# Mutating a nanobody against an Apilactobacillus DUF2969 protein

The target was a DUF2969 domain-containing protein from Apilactobacillus, possibly a single domain of it.

Target sequence: MSKGKKNIEVTLDTQNVNGEEREVLFVGKQEVGFIRQMDEEKFEAVFDEDNVFKAKSLDEGIELLISQYNLHKG

Starting nanobody (VHH, 122 residues): EVQLVESGGGVVQPGRSLRLSCAASGFTLSNYNNHWVRQAPGKGLEWIGNIGTSGIIVYNPSLKSLVTISRDDSTNTLYLQMNSLRAEDTAIYYCARRLKGYTKDPELFDYWGKGTLVTVSS

A model of the two together, with the target as the first chain:
């Protein structure tokens, strides 16, 4: 793992998709994935069809998506 | 006792830059999600961004080009750098703390500073 130790900067855009609110994560102009709340402390971080992760908070969901982004970015 | 104290506000001309500070006491910033929020005269609260426990900085996309959030762990201080200020950036700027959980909803922030006024006037 060669990830550096600097602050990663992202944006979250709240979007409504078919009546469901989700937080869409961007790194620059690139959409990385989204996070949706399933229950009070249950979140789902969706990177793509094959990479969907459970999380306990928005922050954890963000971290999971960033981890996947870094792995696939190369 | 948990306290957040903002400073650095004032009157600035359009196009200028300003850095706001938020000194935290009673807790360690890096253990919480810490947010900047602003309220323009006669408007609701507008979330600016946050820095979380992992050090990832998250911005409101509409404000990303105008602001930079940083944190100095050695002084337990949160910063908001604002550039190319416009009259519409006139607002009271607050720092706030959030425990875990999903939200950009200000009602779920557990501690707030008193705010610092920024007036951008030509």
């Amino acid at each position: 793992m060669s990830k550096g130790k600097k602050n990663i900067e992202v944006t979250l855009d709240t979007q409504n998709v078919n009546g469901e609110e989700r937080e869409v994560l961007f790194v620059g102009k690139q959409e990385v994935g989204f996070i949706r709340q399933m229950d009070e402390e249950k979140f789902e971080a969706v990177f793509d069809e094959d990479n969907v992760f459970k999380a306990k908070s928005l922050d954890e969901g963000i971290e999971l998506l960033i981890s996947q982004y870094n792995l696939h970015k190369g | 006792e948990v306290q957040l104290v903002e400073s650095g506000g004032g009157v600035v001309q359009p196009g200028r830059s300003l850095r706001l500070s938020c000194a935290a006491s009673g807790f360690t910033l890096s253990n919480y999600n810490n947010h900047w929020v602003r309220q323009a005269p006669g408007k609701g609260l507008e979330w600016i961004g946050n820095i979380g426990t992992s050090g990832i900085i998250v911005y409101n996309p509409s404000l990303k080009s105008l602001v930079t959030i940083s944190r100095d762990d050695s002084t337990n201080t949160l910063y908001l750098q604002m550039n190319s200020l416009r009259a519409e950036d006139t607002a009271i700027y607050y720092c706030a703390r959030r425990l875990k959980g999903y939200t950009k909803d200000p009602e779920l922030f557990d501690y707030w500073g008193k705010g610092t006024l920024v007036t951008v006037s030509s």

The site on the target combined β-strand and helix. E9 through T14 formed a stretch of strand, preceded by loop residues N7 and I8, with further strand residues at E23, Q37 and F43. Loop residue S57 led into a helical surface made of hydrophobic L58, I62 and I66 and acidic D59 and E63.

All structures and outcomes here were computed, and none was confirmed by experiment. Each trial was built on and compared with the best design so far, called the reference. The first reference was the starting nanobody, which had no reliable pose on the target. Numbering is sequential along each chain and follows no antibody scheme.

## Trial 1: G101S and T103S

Placing serines in the binder's CDR3 with G101S and T103S decreased predicted affinity. One mutation restricted a flexible glycine position and the other removed a methyl group, but neither design was placed reliably enough to tie the loss to a contact.

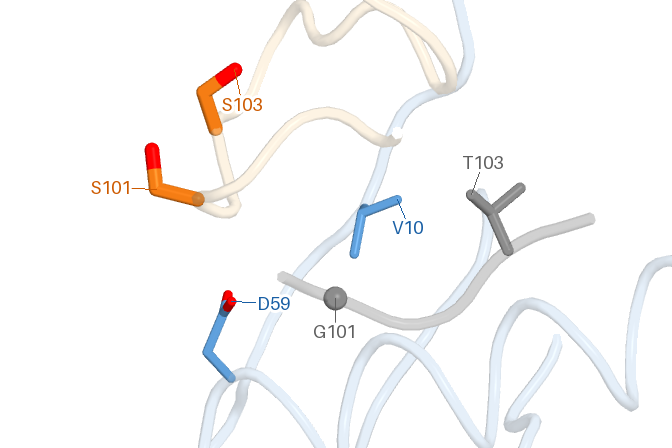
G101S and T103S near target V10 and D59, with the old binder laid onto the new pose; old side chains are gray, new ones orange and target residues blue. The close-ups each come from a single predicted structure, whose polar contacts are dashed; the text follows the consensus of the predictions, so the two can differ.

## Trial 2: G101S and K104Y

Predicted affinity fell when G101S was paired with K104Y. CDR3 traded a positive charge for an aromatic ring, and the pose remained too uncertain to explain the result.

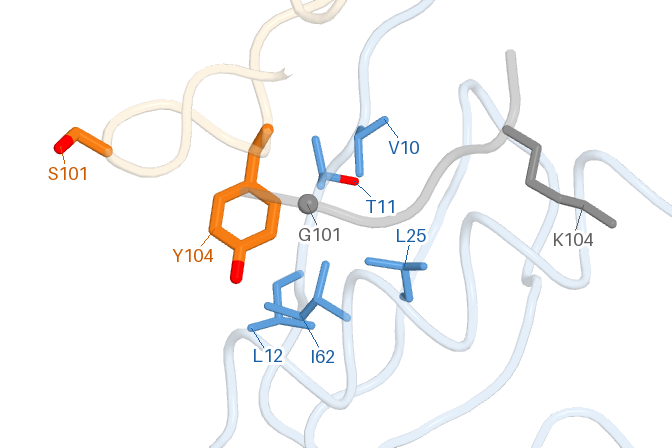
K104Y and G101S near target V10, T11, L12, L25 and I62, with the old binder laid onto the new pose.

## Trial 3: Y102L, D105N and P106V

The CDR3 mutations Y102L, D105N and P106V together lowered predicted affinity. The loop lost an aromatic ring, a negative charge and a proline's backbone constraint, with no dependable pose to show which mattered.

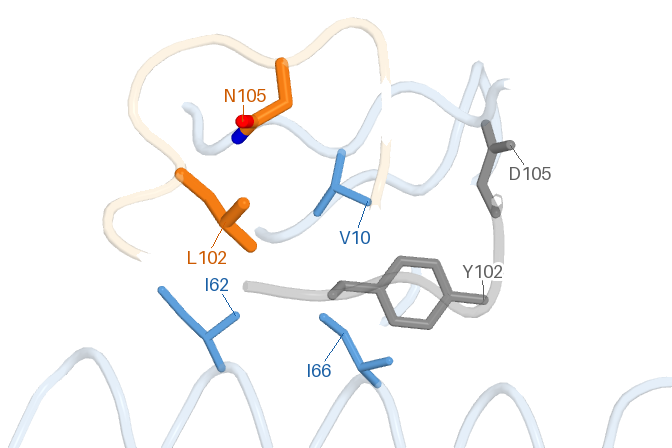
Y102L and D105N near target V10, I62 and I66, with the old binder laid onto the new pose.

## Trial 4: V58L and Y102M

Combining V58L in CDR2 with Y102M in CDR3 decreased predicted affinity. Both new side chains were hydrophobic and could in principle adapt to a nonpolar patch, but no convincing placement emerged.

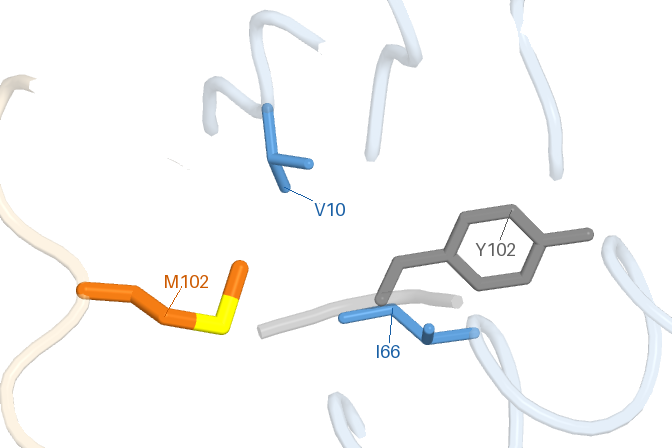
Y102M near target V10 and I66, with the old binder laid onto the new pose.

## Trial 5: N33L, G101S and P106V

With N33L in CDR1 and G101S and P106V in CDR3, predicted affinity went down. Leucine replaced a hydrogen-bonding amide with a nonpolar group of similar size. The pose was unresolved, and the three effects could not be separated.

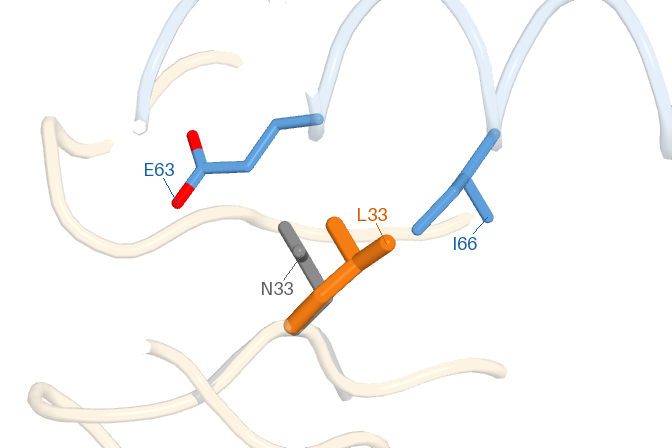
N33L near target E63 and I66, with the old binder laid onto the new pose.

## Trial 6: N33L and I57L

N33L together with the CDR2 mutation I57L left predicted affinity about the same. Exchanging isoleucine for leucine only moved a side-chain branch. There were still no trustworthy contacts to interpret, and neither mutation was kept.

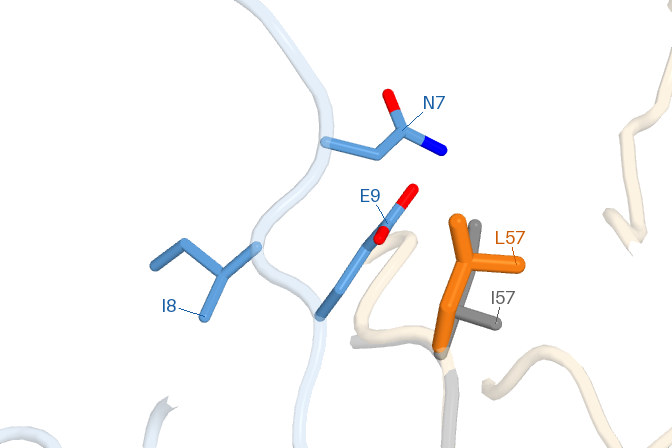
I57L beside target N7, I8 and E9.

## Trial 7: I56R and Y59G

The CDR2 pair I56R and Y59G decreased predicted affinity. A hydrophobic residue became charged and an aromatic one lost its side chain. Both changes might have cost packing surface, though the uncertain pose left that a guess.

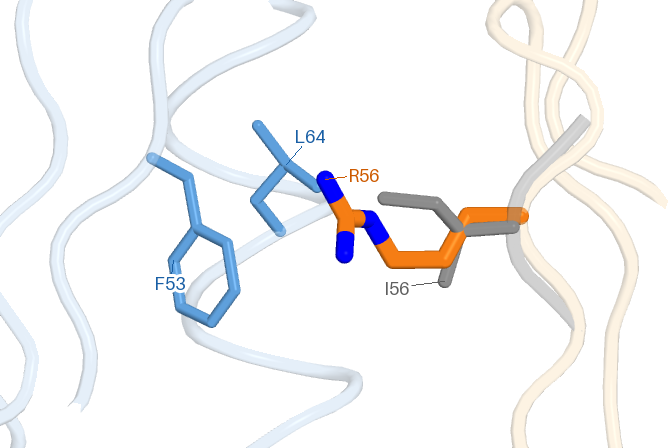
I56R near target F53 and L64, with the old binder laid onto the new pose.

## Trial 8: K100E and E107G

Predicted affinity decreased with K100E and E107G, which reversed one CDR3 charge and removed another. No reliable complex was available to explain why, and the starting nanobody remained the reference.

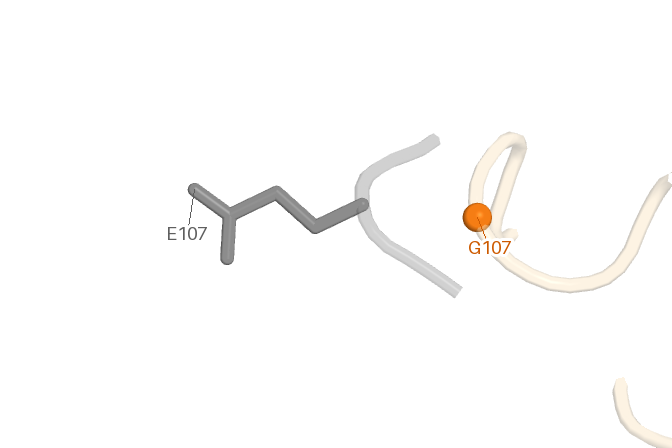
E107G, with no target residue close enough to be drawn.

## Trial 9: K100D and Y102F

K100D and Y102F in CDR3 produced a large increase in predicted affinity, and this design became the reference. The nanobody now had a defined pose. Binder F102 lay against target L12, L58 and I62, and its backbone hydrogen-bonded to target D59. Binder D100 made no consistent contact.

Removing the tyrosine hydroxyl plausibly suited the ring to this hydrophobic patch between strand and helix. However, the aspartate could have helped by changing the loop's shape or charge, so the gain belonged to the pair.

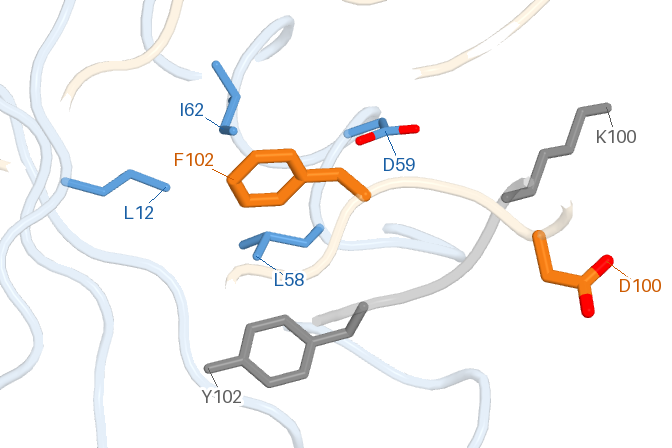
Y102F and K100D with target L12, L58, D59 and I62, with the old binder laid onto the new pose.

## Trial 10: I57N, Y59I and F102Y

Introducing I57N and Y59I in CDR2 along with F102Y decreased predicted affinity sharply, and the defined pose was lost. In the reference, binder I57 had packed against target N7 and E9 and made main-chain hydrogen bonds with I8 and V10. Binder Y59 had continued that pairing with target V10 and L12, while packing against and hydrogen-bonding to E9.

This was the pattern of one β-strand joining another. Asparagine favors strands less than isoleucine does, so the pairing may have weakened, but the ring at binder position 59 was also gone and F102 had been altered.

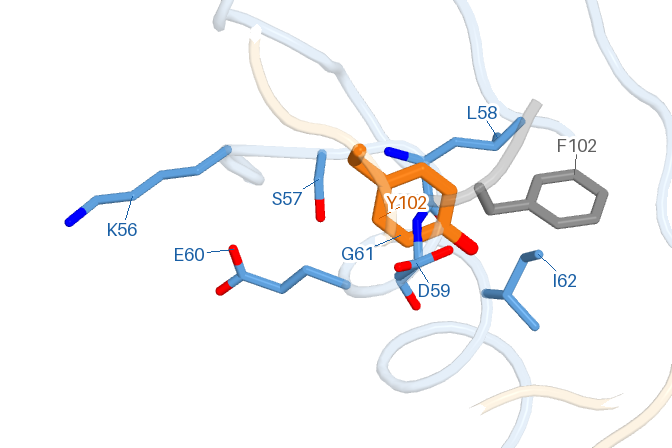
F102Y near target K56 through I62, with the variant laid onto the earlier design's pose.

## Trial 11: L99R, F102Y and E107S

Predicted affinity dropped steeply with the CDR3 mutations L99R, F102Y and E107S. Binder positions 99 and 107 had no persistent target contact before or after. Binder Y102 touched only target L58, giving up the phenylalanine's contacts with L12, I62 and D59. Elsewhere, binder Y59 lost its hydrogen bond to target E9.

The hydroxyl may have fitted the hydrophobic patch poorly in this design, although the other mutations could have rearranged the loop. The reference stayed unchanged.

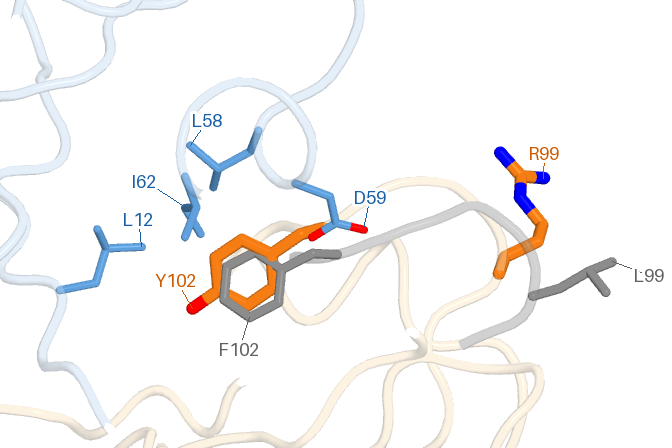
F102Y and L99R with target L12, L58, D59 and I62.

## Trial 12: G52L, F102Y and L108Y

G52L in CDR2, with F102Y and L108Y in CDR3, increased predicted affinity, and all three were carried forward. Where binder G52 had made no lasting contact, L52 rested on target D59, I62 and E63. Binder S54 gained a hydrogen bond to target E63 and binder I56 reached target V10, although the bond between binder Y59 and target E9 was lost.

Binder Y102 left the hydrophobic patch for target E41, and position 108 still had no regular partner. A reasonable reading was that leucine filled space against the helix and made the phenylalanine dispensable, but G52L was not tested alone.

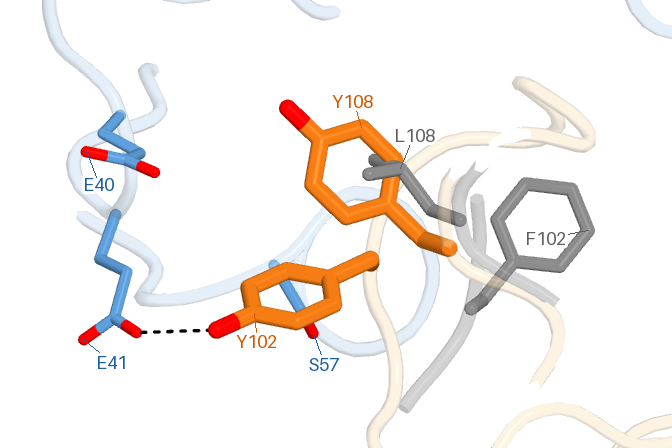
F102Y and L108Y with target E40, E41 and S57, with the old binder laid onto the new pose.

## Trial 13: G101S and T103G

G101S and T103G caused a large decrease in predicted affinity and left no reliable pose. In the reference, both CDR3 residues had engaged target L58, G101 through a main-chain hydrogen bond and T103 by packing. Serine may have disfavored a backbone conformation open to glycine, while T103G removed a side chain and probably loosened the loop.

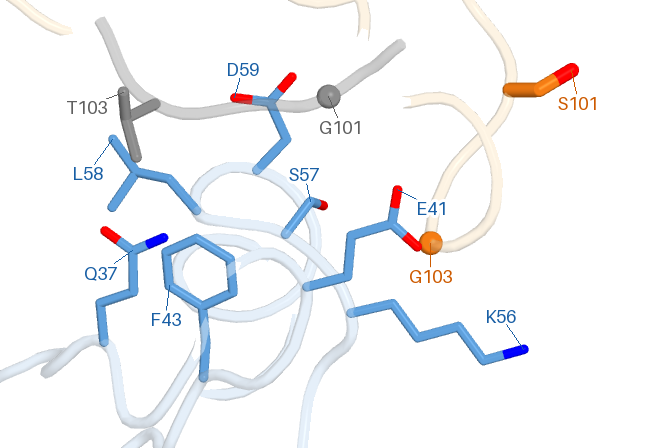
T103G and G101S near target Q37, F43, L58 and D59, with the variant laid onto the earlier design's pose.

## Trial 14: G101H and Y102N

Predicted affinity was lower with G101H and Y102N. Binder H101 packed against target D59 but lacked the glycine's backbone bond to L58, and binder N102 touched target F43 where the tyrosine had touched E41. The new contacts apparently did not make up for the old ones, and the pair was not kept.

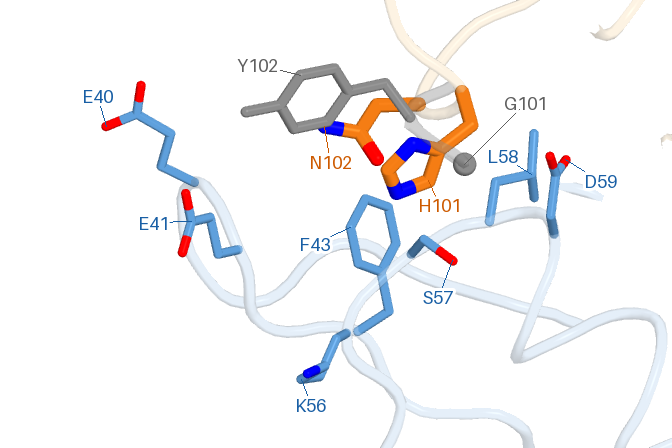
Y102N and G101H with target E41, F43, L58, D59 and nearby residues.

## Trial 15: L52G and P106V

The reversion L52G, combined with P106V, decreased predicted affinity greatly, and the nanobody could no longer be placed with confidence. Glycine removed the side chain that had covered target D59, I62 and E63, so the result supported a role for binder L52. Binder P106 had made no stable contact, but it may have shaped CDR3, and both earlier designs carrying P106V had also fared worse.

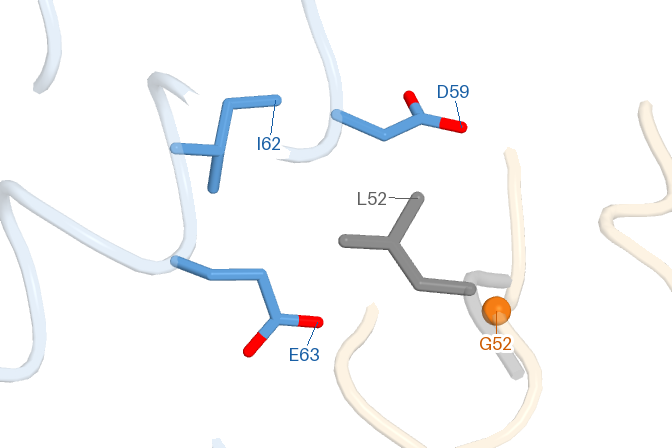
L52G beside target D59, I62 and E63, with the variant laid onto the earlier design's pose.

## Trial 16: S54K, Y102F and K104N

Predicted affinity was essentially unchanged by S54K, Y102F and K104N, so the reference stood. In CDR2, K54 packed against target E63 in place of the serine's hydrogen bond. In CDR3, the ring at 102 shifted from target E41 to E40 without returning to the hydrophobic patch.

Binder N104 only grazed target L12 and L58, losing the lysine's hydrogen bond to T14 and salt bridge with E23. Either these polar contacts were worth little, as is common where water competes for them, or the mutations offset one another.

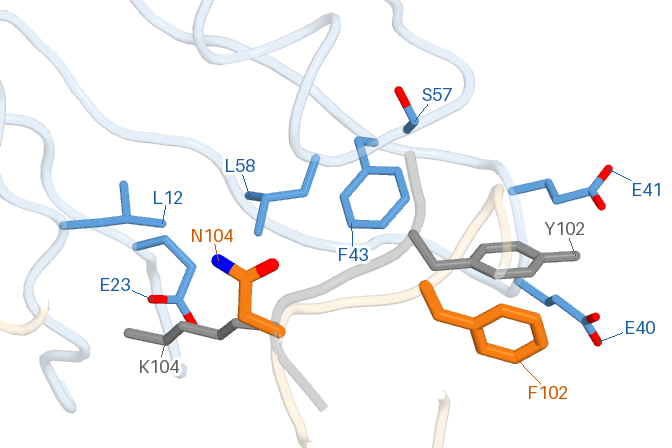
Y102F and K104N with target L12, E23, E40, E41, L58 and nearby residues.

## Trial 17: I56H and R98H

I56H in CDR2 and R98H in CDR3 brought a steep decrease in predicted affinity. Binder I56 had packed against target V10, E63 and I66. Histidine kept I66, reached N7 and I8 and hydrogen-bonded to E63, but lost V10. At binder position 98, a salt bridge with target D59 became a hydrogen bond.

Histidine is more polar than isoleucine and, unlike arginine, mostly neutral. It probably matched the nonpolar surface, the acidic residue or both less well. Neither mutation was retained.

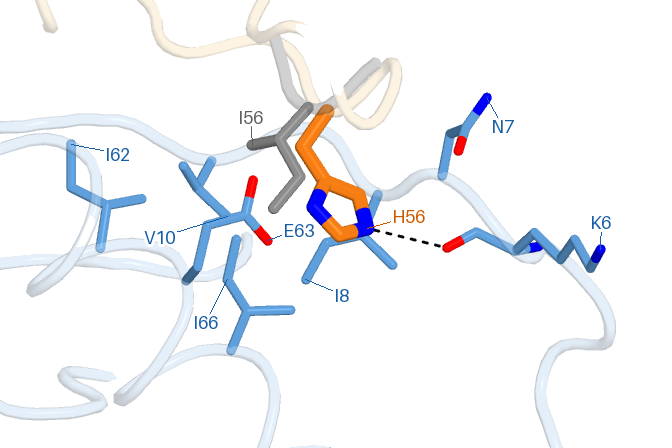
I56H with target N7, I8, V10, E63, I66 and nearby residues.

## Trial 18: T28S and Y59F

T28S in CDR1 and Y59F in CDR2 increased predicted affinity, giving a new reference. Binder position 28 had no consistent target contact in either form. Binder F59 preserved the tyrosine's packing against target E9 and its backbone bonds to V10 and L12. The hydroxyl looked expendable, since the hydrogen bond to E9 had already gone in trial 12, but the contacts did not explain the gain.

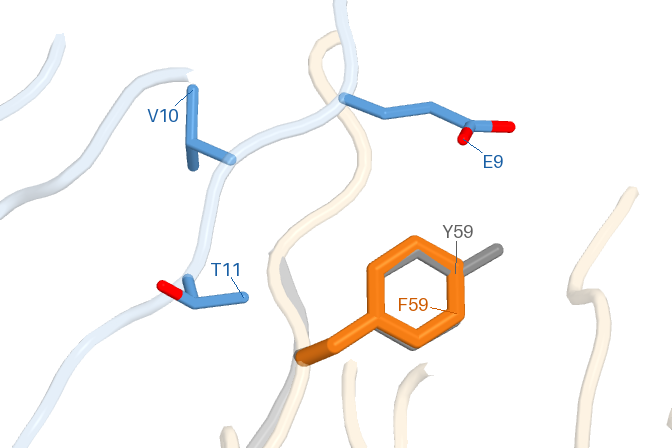
Y59F beside target E9, V10 and T11.

## The final design and what the target wants

The design from trial 18 was the best overall, with predicted affinity far above that of the start and a moderately confident interface. It carried T28S, G52L, Y59F, K100D and L108Y, with position 102 back at its original tyrosine.

Final sequence: EVQLVESGGGVVQPGRSLRLSCAASGFSLSNYNNHWVRQAPGKGLEWIGNILTSGIIVFNPSLKSLVTISRDDSTNTLYLQMNSLRAEDTAIYYCARRLDGYTKDPEYFDYWGKGTLVTVSS

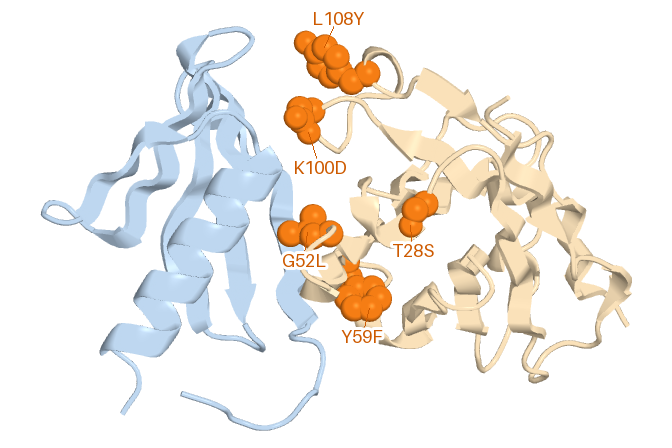
The whole final complex, with the target pale blue, the binder pale orange and side chains that differ from the start as orange spheres.

The predictions favored a binder that paired with the target's strand while covering its helix. Binder I57 and F59 made backbone bonds along target I8, V10 and L12, with binder V58 packing on V10 and L12, which suggested a need for β-branched or aromatic residues there. The framework extended this surface, with P61 against target T11 to D13 and K64 forming a salt bridge with target E9.

Against the helix, the favored design had aliphatic side chains at binder positions 52 and 56, reaching target I62 and I66. It also offered partners for the acids: positively charged R98 and polar N33 for target D59, and S54 for target E63. In CDR3, T103 packed against target L58 and K104 reached target T14 and E23, although S54 and K104 proved replaceable in one combination. The best designs kept a ring at 102, with phenylalanine apparently preferred only before L52 and Y108 arrived.

The predictions argued against replacing binder G101, putting glycine at 52, 59 or 103, making 56 or 57 polar, or giving up R98 or P106. Because every trial changed several residues, each of these preferences remained an inference from combinations.